# Refining a minibinder against a Niabella lipocalin-like protein

The target, a lipocalin-like domain-containing protein from Niabella (possibly one domain of it): MKKWYLPVLLITLLAFTGCSKDLLKRYEKRIVGDWDVEVINLSGSGGLPVTFGEGSYHFSEDRSFTFTSLRGIQYNGNWKIQKYGSDDNCSGCSSNNIHSLLVSAADGSGELKSDYFNTIRFSDTDNQFSATMVNGTRSAVFKFSRK

The starting binder, a helical minibinder of 94 residues: SALEIALEAAKEGRKILKKAADNDLDDDEMMDVMKKVIRIFKKAIKKLSGNEEDKEAIKLLRKAAKALLKDFKEEYDDDKAEKVVKDLLKELDN

Backbone model:
């Protein structure tokens, strides 16, 4: 007798395995590639001083970073992710790590410019991450979507 | 039911993987996470054992757990991870 629930179970288990590869990756591997800013949500009065803003963001495995503005101006430099707040010694405590992102790059003039995101967090897949920038009482959430 | 047991194992396993991913755990911590998730699947397989009607559900659970271990080996290509995968594959077959 055919088990009608087996197709449902198969689909569910395939969904489980379909996302597992991305969930197993370290942040430094997940960020590699090409990204566009999808959404900027602002909190507080006025804007934040965003250096790079809209454009194309490229993160390389060797920690090199390229930003290309909407006008085609290219900035080259480096990126760094840093982890804070791990509590591996606390029995019964939850781990609650916070990850920051620094991008630093210069155009042909050689002047180095930077944006610092206090917090980043990836979606369940590698296709999106959010980055939060805070300056005083103002904050913005940037949504990066993989190209 | 077999469906409920298998779905609960997948749901619990994904929850654990998602928390580990959100915390960007190191290699040794991820090995412990893999042990935990595979053992959740092993428990589900044991609950379904002894009932011939559930034989296909057991095969699907085992296949999903092995697929996860394959993905883990590909992302963590070192001797320590390979040993963990080998040991966990043996657990799934017993």

Much of the site lay along the target's helical N-terminal stretch, where Tyr5, Leu6, Leu9, Leu13, Phe16, Leu23 and Leu24 offered hydrophobic surface to binder helices 1 and 3. Target Lys21, Lys25 and Arg26 added positive charge. Nearby, the end of binder helix 1 and the following loop met a polar patch including target Ser94 to Asn97, Arg121 and Asp124.

All structures and binding effects here were computed, and no binder was made or tested. Each design was built from and compared with the reference, meaning the best design up to that point. Substitutions always refer to the binder.

## Design 1: p.Ala2Phe/p.Asp22Glu

In helix 1, Ala2 rested on target Tyr5, while Asp22 formed a salt bridge with target Arg121 and a backbone hydrogen bond to target Tyr27. The modelled interaction got weaker, and the starting design remained the reference. Phe2 and Glu22 kept the same partners, so the contacts did not explain the loss.

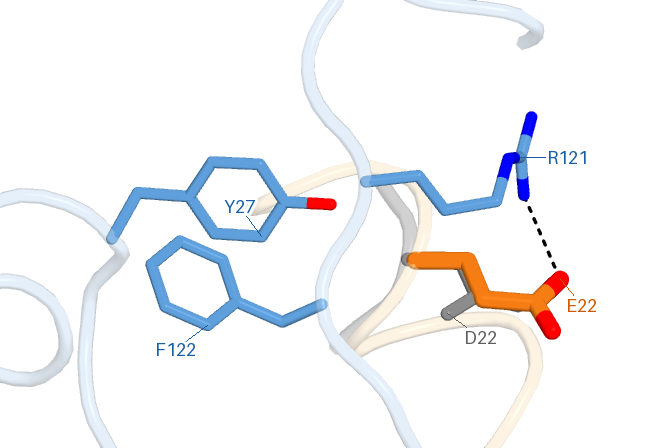
Position 22 with p.Asp22Glu near target Tyr27, Arg121 and Phe122, showing the old side chain in gray, the new one in orange and target residues in blue. Dashes in these pictures mark polar contacts in a single prediction; the text goes by what most predictions agree on, which may be fewer bonds.

## Design 2: p.Leu60Lys/p.Glu75Arg

In helix 3, Leu60 lay against target Leu9 and Leu10, and Glu75 paired with target Lys21 and touched Lys25. This was a poorer predicted binder and was dropped. Lys60 contacted target Leu6 and Leu9, while binder Leu61 lost target Leu13. Arg75 hydrogen-bonded to the target's Lys21 backbone but sat close to like charges. Placing a lysine among leucines may have been costly, though neither substitution was isolated.

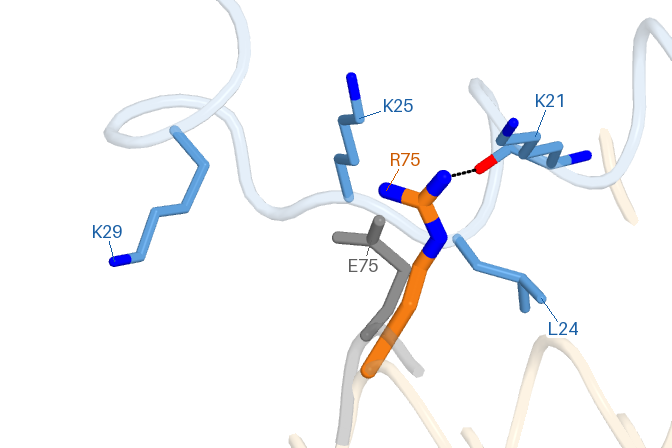
The p.Glu75Arg substitution beside target Lys21, Leu24, Lys25 and Lys29.

## Design 3: p.Ala2Glu/p.Leu17Met

Ala2 contacted target Tyr5, and Leu17, farther along helix 1, contacted target Phe16. Predicted binding was essentially unchanged, so the reference stood. Glu2 only grazed its tyrosine, and Met17 shifted to target Leu23 and Leu24. The flexible methionine seemed to trade one hydrophobic contact for another.

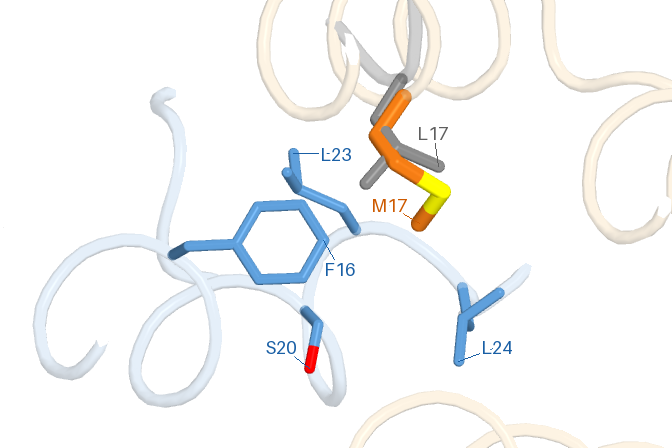
Target Phe16, Ser20, Leu23 and Leu24 around p.Leu17Met.

## Design 4: p.Arg14Met/p.Asn23Gln

Arg14 in helix 1 lay on target Phe16 and formed a salt bridge with target Asp124. Asn23, at the helix's end, hydrogen-bonded to the backbone of target Asn96 and Asn97. The pair was computed to be about neutral and was not kept. Met14 touched target Phe16, Cys19, Ser20 and Cys90, whereas Gln23 found no stable partner and binder Lys18 lost target Asp124. New packing, along with a salt bridge from binder Glu75 to target Arg30, may have offset these losses.

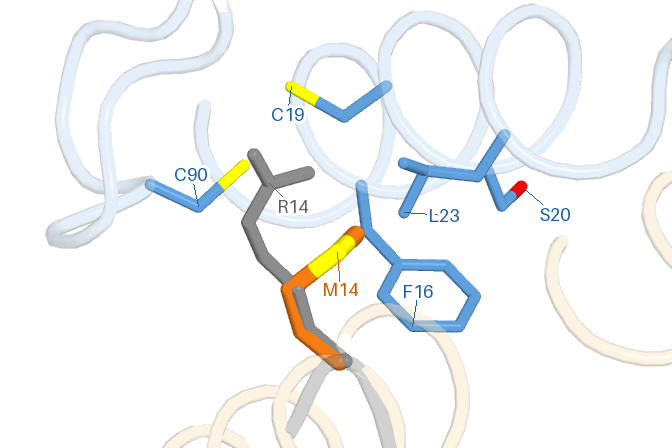
The p.Arg14Met substitution near target Phe16, Cys19, Ser20, Leu23 and Cys90, with the old binder superimposed on the new pose.

## Design 5: p.Glu53Ala/p.Leu61Val

In helix 3, Glu53 only brushed target Lys3 and Tyr5, while Leu61 rested on target Leu13. The modelled interaction stayed about as strong, leaving the reference in place. Ala53 made no lasting contact, and the shorter Val61 hardly reached its leucine, suggesting that neither original contact carried much weight.

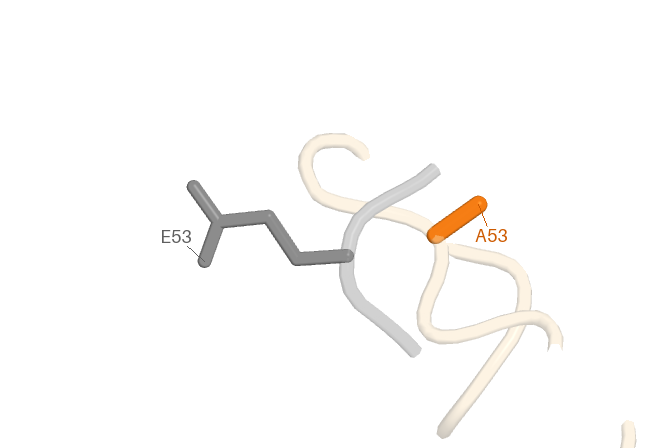
The p.Glu53Ala substitution, with the old binder superimposed on the new pose and no target residue near enough to draw.

## Design 6: p.Glu56Asp/p.Tyr76Arg

Glu56 in helix 3 touched target Leu6. Tyr76, in the loop after that helix, lay against target Leu24 and hydrogen-bonded to its backbone. Together the substitutions were predicted to strengthen binding, and this design became the reference. Asp56 kept its contact and added a salt bridge to target Lys3. Arg76 preserved the backbone bond and lay along target Arg26 despite their like charges. The shorter acid may have been better placed for the lysine, and arginines can stack, so either could have helped.

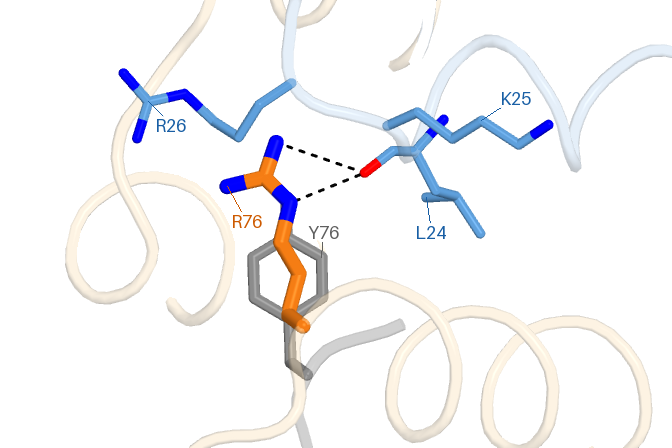
The p.Tyr76Arg substitution alongside target Leu24, Lys25 and Arg26.

## Design 7: p.Leu3Ala/p.Ala64Arg

Leu3 in helix 1 covered target Tyr5 and Leu9, and Ala64 in helix 3 faced target Leu13. The result was neither a better nor a poorer predicted binder, and it was set aside. Ala3 had no consistent contact, and Arg64 reached to target Gly18. The contacts did not reveal why the lost hydrophobic packing was tolerated.

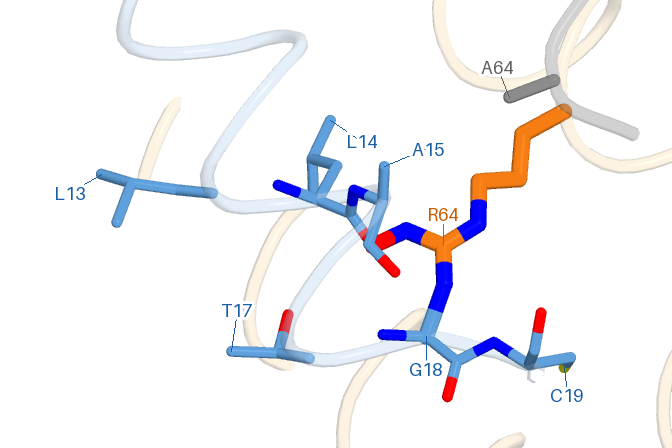
Target Leu13, Leu14, Ala15, Thr17, Gly18 and Cys19 near p.Ala64Arg.

## Design 8: p.Ala67Gln/p.Asp71Asn

A turn apart in helix 3, Ala67 touched target Thr17 and Asp71 touched target Lys21. The modelled interaction got stronger, and both substitutions entered the reference. Gln67 stayed on the threonine, while Asn71 added hydrogen bonds to target Ser20 and the Thr17 backbone. Binder Met34 and Phe72 also settled against target Leu24. Unlike a charged aspartate, asparagine can donate a hydrogen bond to a backbone carbonyl, a plausible contribution to the pair's gain.

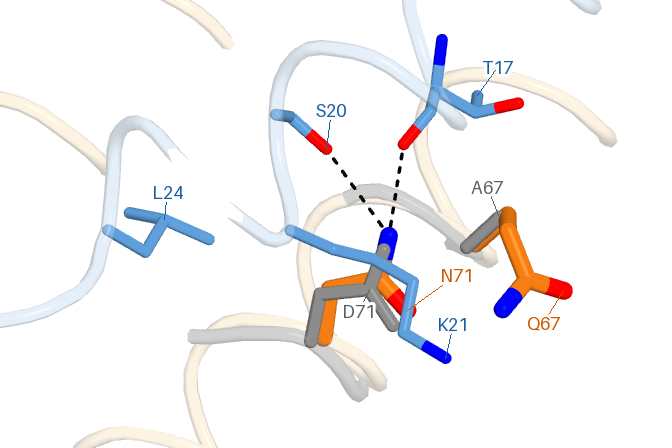
The p.Ala67Gln/p.Asp71Asn pair facing target Thr17, Ser20, Lys21 and Leu24.

## Design 9: p.Asp56Phe/p.Arg76Glu

Asp56 paired with target Lys3 and touched Leu6, while Arg76 engaged target Arg26 and the Leu24 backbone. Replacing them was computed to be unfavorable, so design 8 remained the reference. Phe56 kept only the leucine contact, and Glu76 had no steady partner, even though its charge complemented the target's arginine. Lost polar contacts at either position could account for the decline.

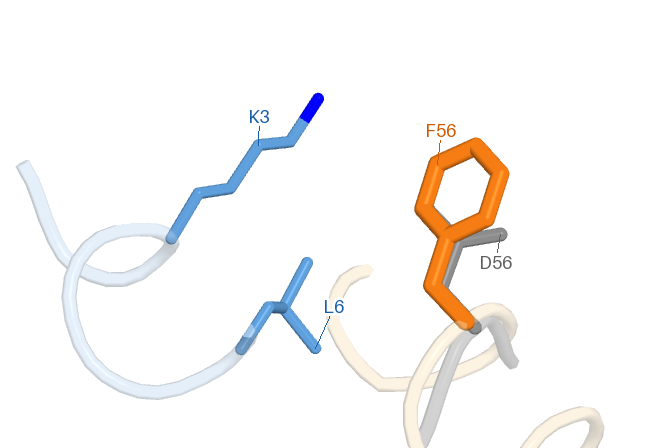
The p.Asp56Phe substitution next to target Lys3 and Leu6.

## Design 10: p.Lys18Glu/p.Gln67His

Lys18 in helix 1 formed a salt bridge with target Asp124, and Gln67 lay on target Thr17. This design was a far poorer predicted binder and was discarded. Glu18 put a negative charge beside the target's aspartate, whereas His67 kept its threonine contact and added a hydrogen bond. Repulsion was the likelier cause, particularly since design 4 had lost the same salt bridge without a net penalty, but the histidine could not be ruled out.

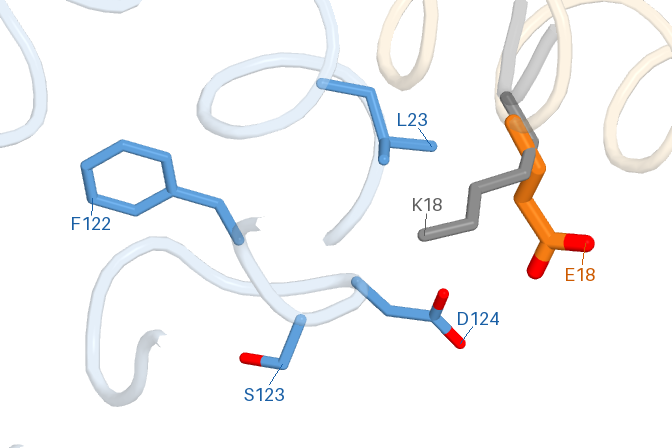
Target Leu23, Phe122, Ser123 and Asp124 around p.Lys18Glu.

## Design 11: p.Ala2Glu/p.Leu17Asn

Ala2 sat by target Tyr5, and Leu17 by target Phe16. The substitutions were predicted to weaken binding and were not carried forward. Both new side chains only skimmed those partners, and binder Arg14 also lost the phenylalanine. Glu2 had been tolerated alongside Met17 on an earlier reference, which suggested that the short, polar Asn17 was ill suited to this hydrophobic spot.

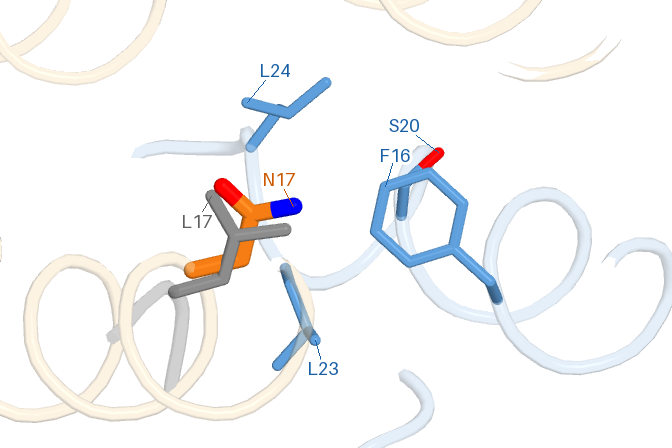
The p.Leu17Asn substitution among target Phe16, Ser20, Leu23 and Leu24.

## Design 12: p.Asp56Glu/p.Arg76Tyr

This pair restored the starting residues where Asp56 met target Lys3 and Arg76 met target Arg26. The modelled interaction got weaker, and the reference was retained. Glu56 lost the salt bridge, while Tyr76 kept the backbone bond and returned to packing against target Leu24. The reversal supported the result of design 6 without separating its substitutions.

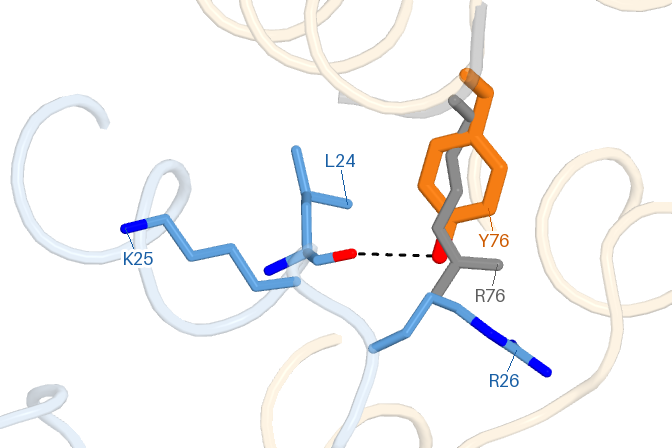
The p.Arg76Tyr substitution beside target Leu24, Lys25 and Arg26.

## Design 13: p.Asp56Glu/p.Glu75Asp

Asp56 paired with target Lys3. In this reference, Glu75 lay across target Leu24 and Lys25 and formed a salt bridge with Lys29. Exchanging the acids was computed to be unfavorable, and neither change was kept. Both salt bridges disappeared, although Asp75 still touched target Lys25 and made a backbone hydrogen bond with Lys29. Binder Met30 and Met34 also left target Leu24. The charges were unchanged, so side-chain length probably mattered.

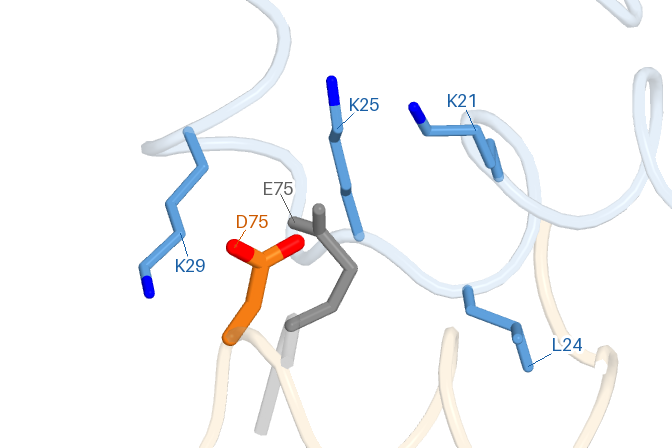
Target Lys21, Leu24, Lys25 and Lys29 near p.Glu75Asp.

## Design 14: p.Asp24Glu/p.Asp56Gln

Asp24, in the loop after helix 1, paired with target Arg26 and contacted Tyr27, Lys83 and His99. Asp56 paired with target Lys3. A poorer predicted binder resulted, so the reference held. Glu24 gained a hydrogen bond to target His99 but ceded the Arg26 salt bridge to binder Asp27, and neutral Gln56 touched only target Leu6. Losing the target's Lys3 was again a possible cause, as was the rearrangement at the loop.

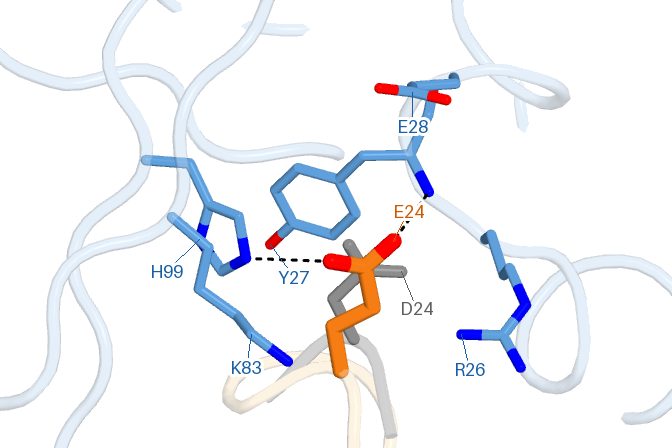
The p.Asp24Glu substitution amid target Arg26, Tyr27, Glu28, Lys83 and His99.

## Design 15: p.Leu3Ile/p.Glu75Asp

Leu3 touched target Tyr5, and Glu75 spanned target Leu24, Lys25 and Lys29. These substitutions were predicted to weaken binding and were left behind. Ile3 kept its contact, but Asp75 had only a backbone hydrogen bond with target Lys29, and binder Arg76 slipped off target Arg26. Together with design 13, this suggested that aspartate was too short for position 75.

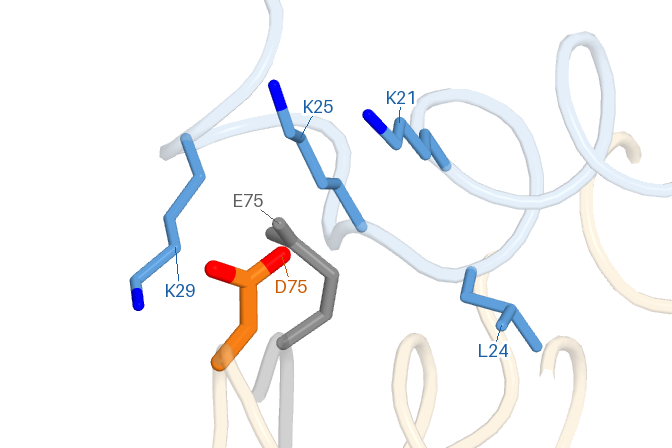
The p.Glu75Asp substitution with target Lys21, Leu24, Lys25 and Lys29.

## Design 16: p.Leu25Tyr/p.Leu68Phe

Leu25, in the loop after helix 1, made glancing contact with target Arg26 and Lys83, and Leu68 in helix 3 rested on target Phe16. The modelled interaction hardly changed, and design 8 stayed the reference. Tyr25 remained peripheral. Phe68 extended to target Ser20 and Leu24, but binder Met34 lost that leucine, so the larger ring may have merely redistributed the packing.

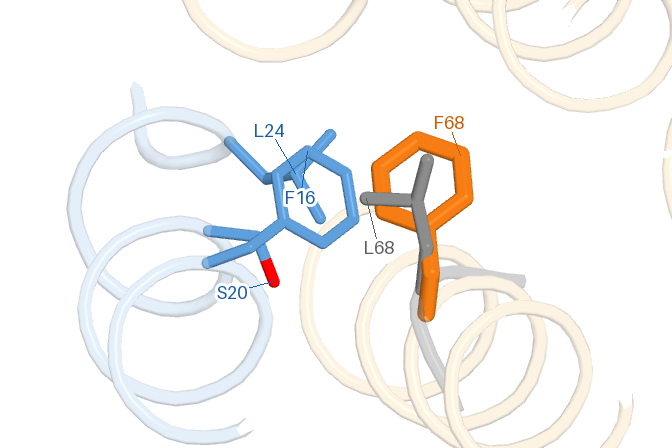
Target Phe16, Ser20 and Leu24 around p.Leu68Phe.

## Design 17: p.Glu75Lys/p.Arg76Glu

At the end of helix 3, Glu75 paired with target Lys29, and neighboring Arg76 held target Arg26 and the Leu24 backbone. Reversing both charges was computed to be unfavorable, and the design was dropped. Lys75 still lay on target Leu24 and Lys25 but had no salt bridge or hydrogen bond. Glu76 was disengaged, as in design 9. Polar contacts lost without replacement were the likely cost.

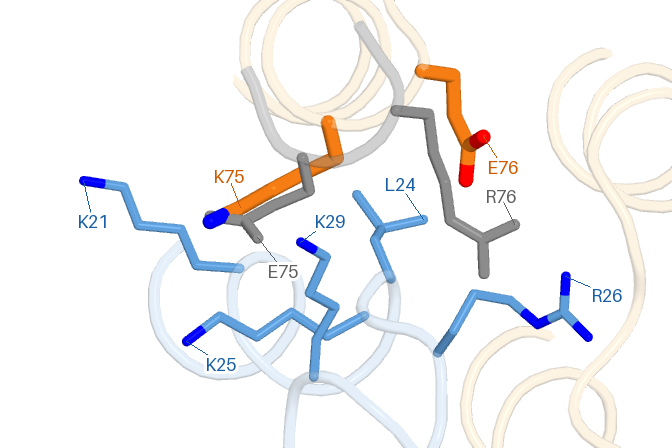
The p.Glu75Lys/p.Arg76Glu pair near target Lys21, Leu24, Lys25, Arg26 and Lys29.

## Design 18: p.Asp54Asn/p.Glu75Arg

Asp54 in helix 3 scarcely reached target Tyr5, while Glu75 contacted target Leu24, Lys25 and Lys29. This was a better predicted binder and became the reference. Asn54 stayed marginal. Arg75 lay across target Lys21, Leu24 and Lys25 and hydrogen-bonded to the Lys21 backbone, and binder Leu17 gained target Ser20 and Leu23. Arginine's reach and hydrogen bonding may have outweighed the nearby like charge. It had made similar contacts in design 2, so that loss may have come from Lys60 or the different background.

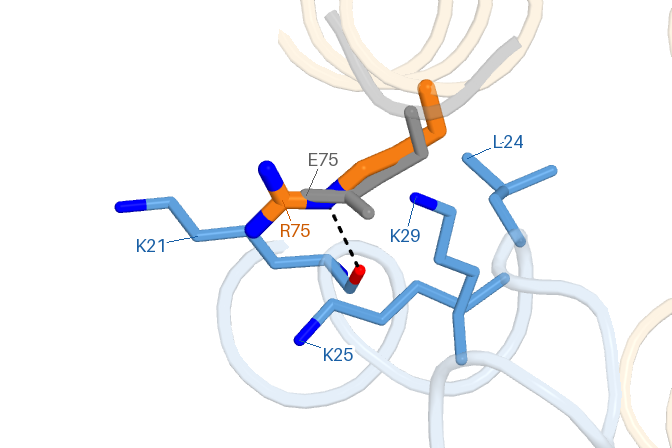
The p.Glu75Arg substitution against target Lys21, Leu24, Lys25 and Lys29.

## What the predictions favor

Design 18 was the best overall, a far better predicted binder than the start, with a confidently modelled interface. It carried p.Asp54Asn/p.Glu56Asp/p.Ala67Gln/p.Asp71Asn/p.Glu75Arg/p.Tyr76Arg.

Its sequence: SALEIALEAAKEGRKILKKAADNDLDDDEMMDVMKKVIRIFKKAIKKLSGNEENKDAIKLLRKAAKQLLKNFKERRDDDKAEKVVKDLLKELDN

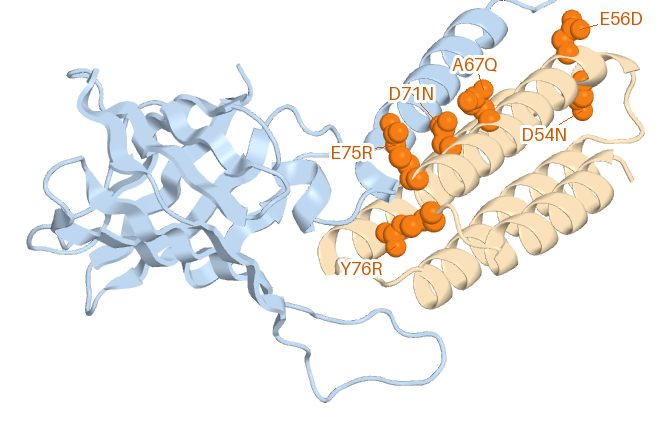
The final complex, with the target in pale blue, the binder in pale orange and side chains that differ from the start as orange spheres.

Because substitutions came in pairs, preferences at single positions remain inferences. The predictions favored hydrophobic cover for the target's helical stretch: binder Leu60 on target Leu9 and Leu10, a leucine or methionine at binder position 17, and a leucine or phenylalanine at 68 against target Phe16. Binder Met30, Met34 and Phe72 gathered around target Leu24.

Among polar contacts, they favored binder Asp56 for target Lys3, amides at binder positions 67 and 71 near target Thr17 and Ser20, and arginines at binder positions 75 and 76 that reached the target's Lys21 and Leu24 backbone. Binder Lys18, Asp22 and Asp24 kept their salt bridges to target Asp124, Arg121 and Arg26, respectively.

Above all, the predictions argued against an acid at binder position 18, facing target Asp124. They also disfavored designs with Asn17, Lys60, Asp75 or Glu76, or with Asp56 replaced. Near the target's basic residues, reach and backbone hydrogen bonding appeared to be better guides than opposite charge alone.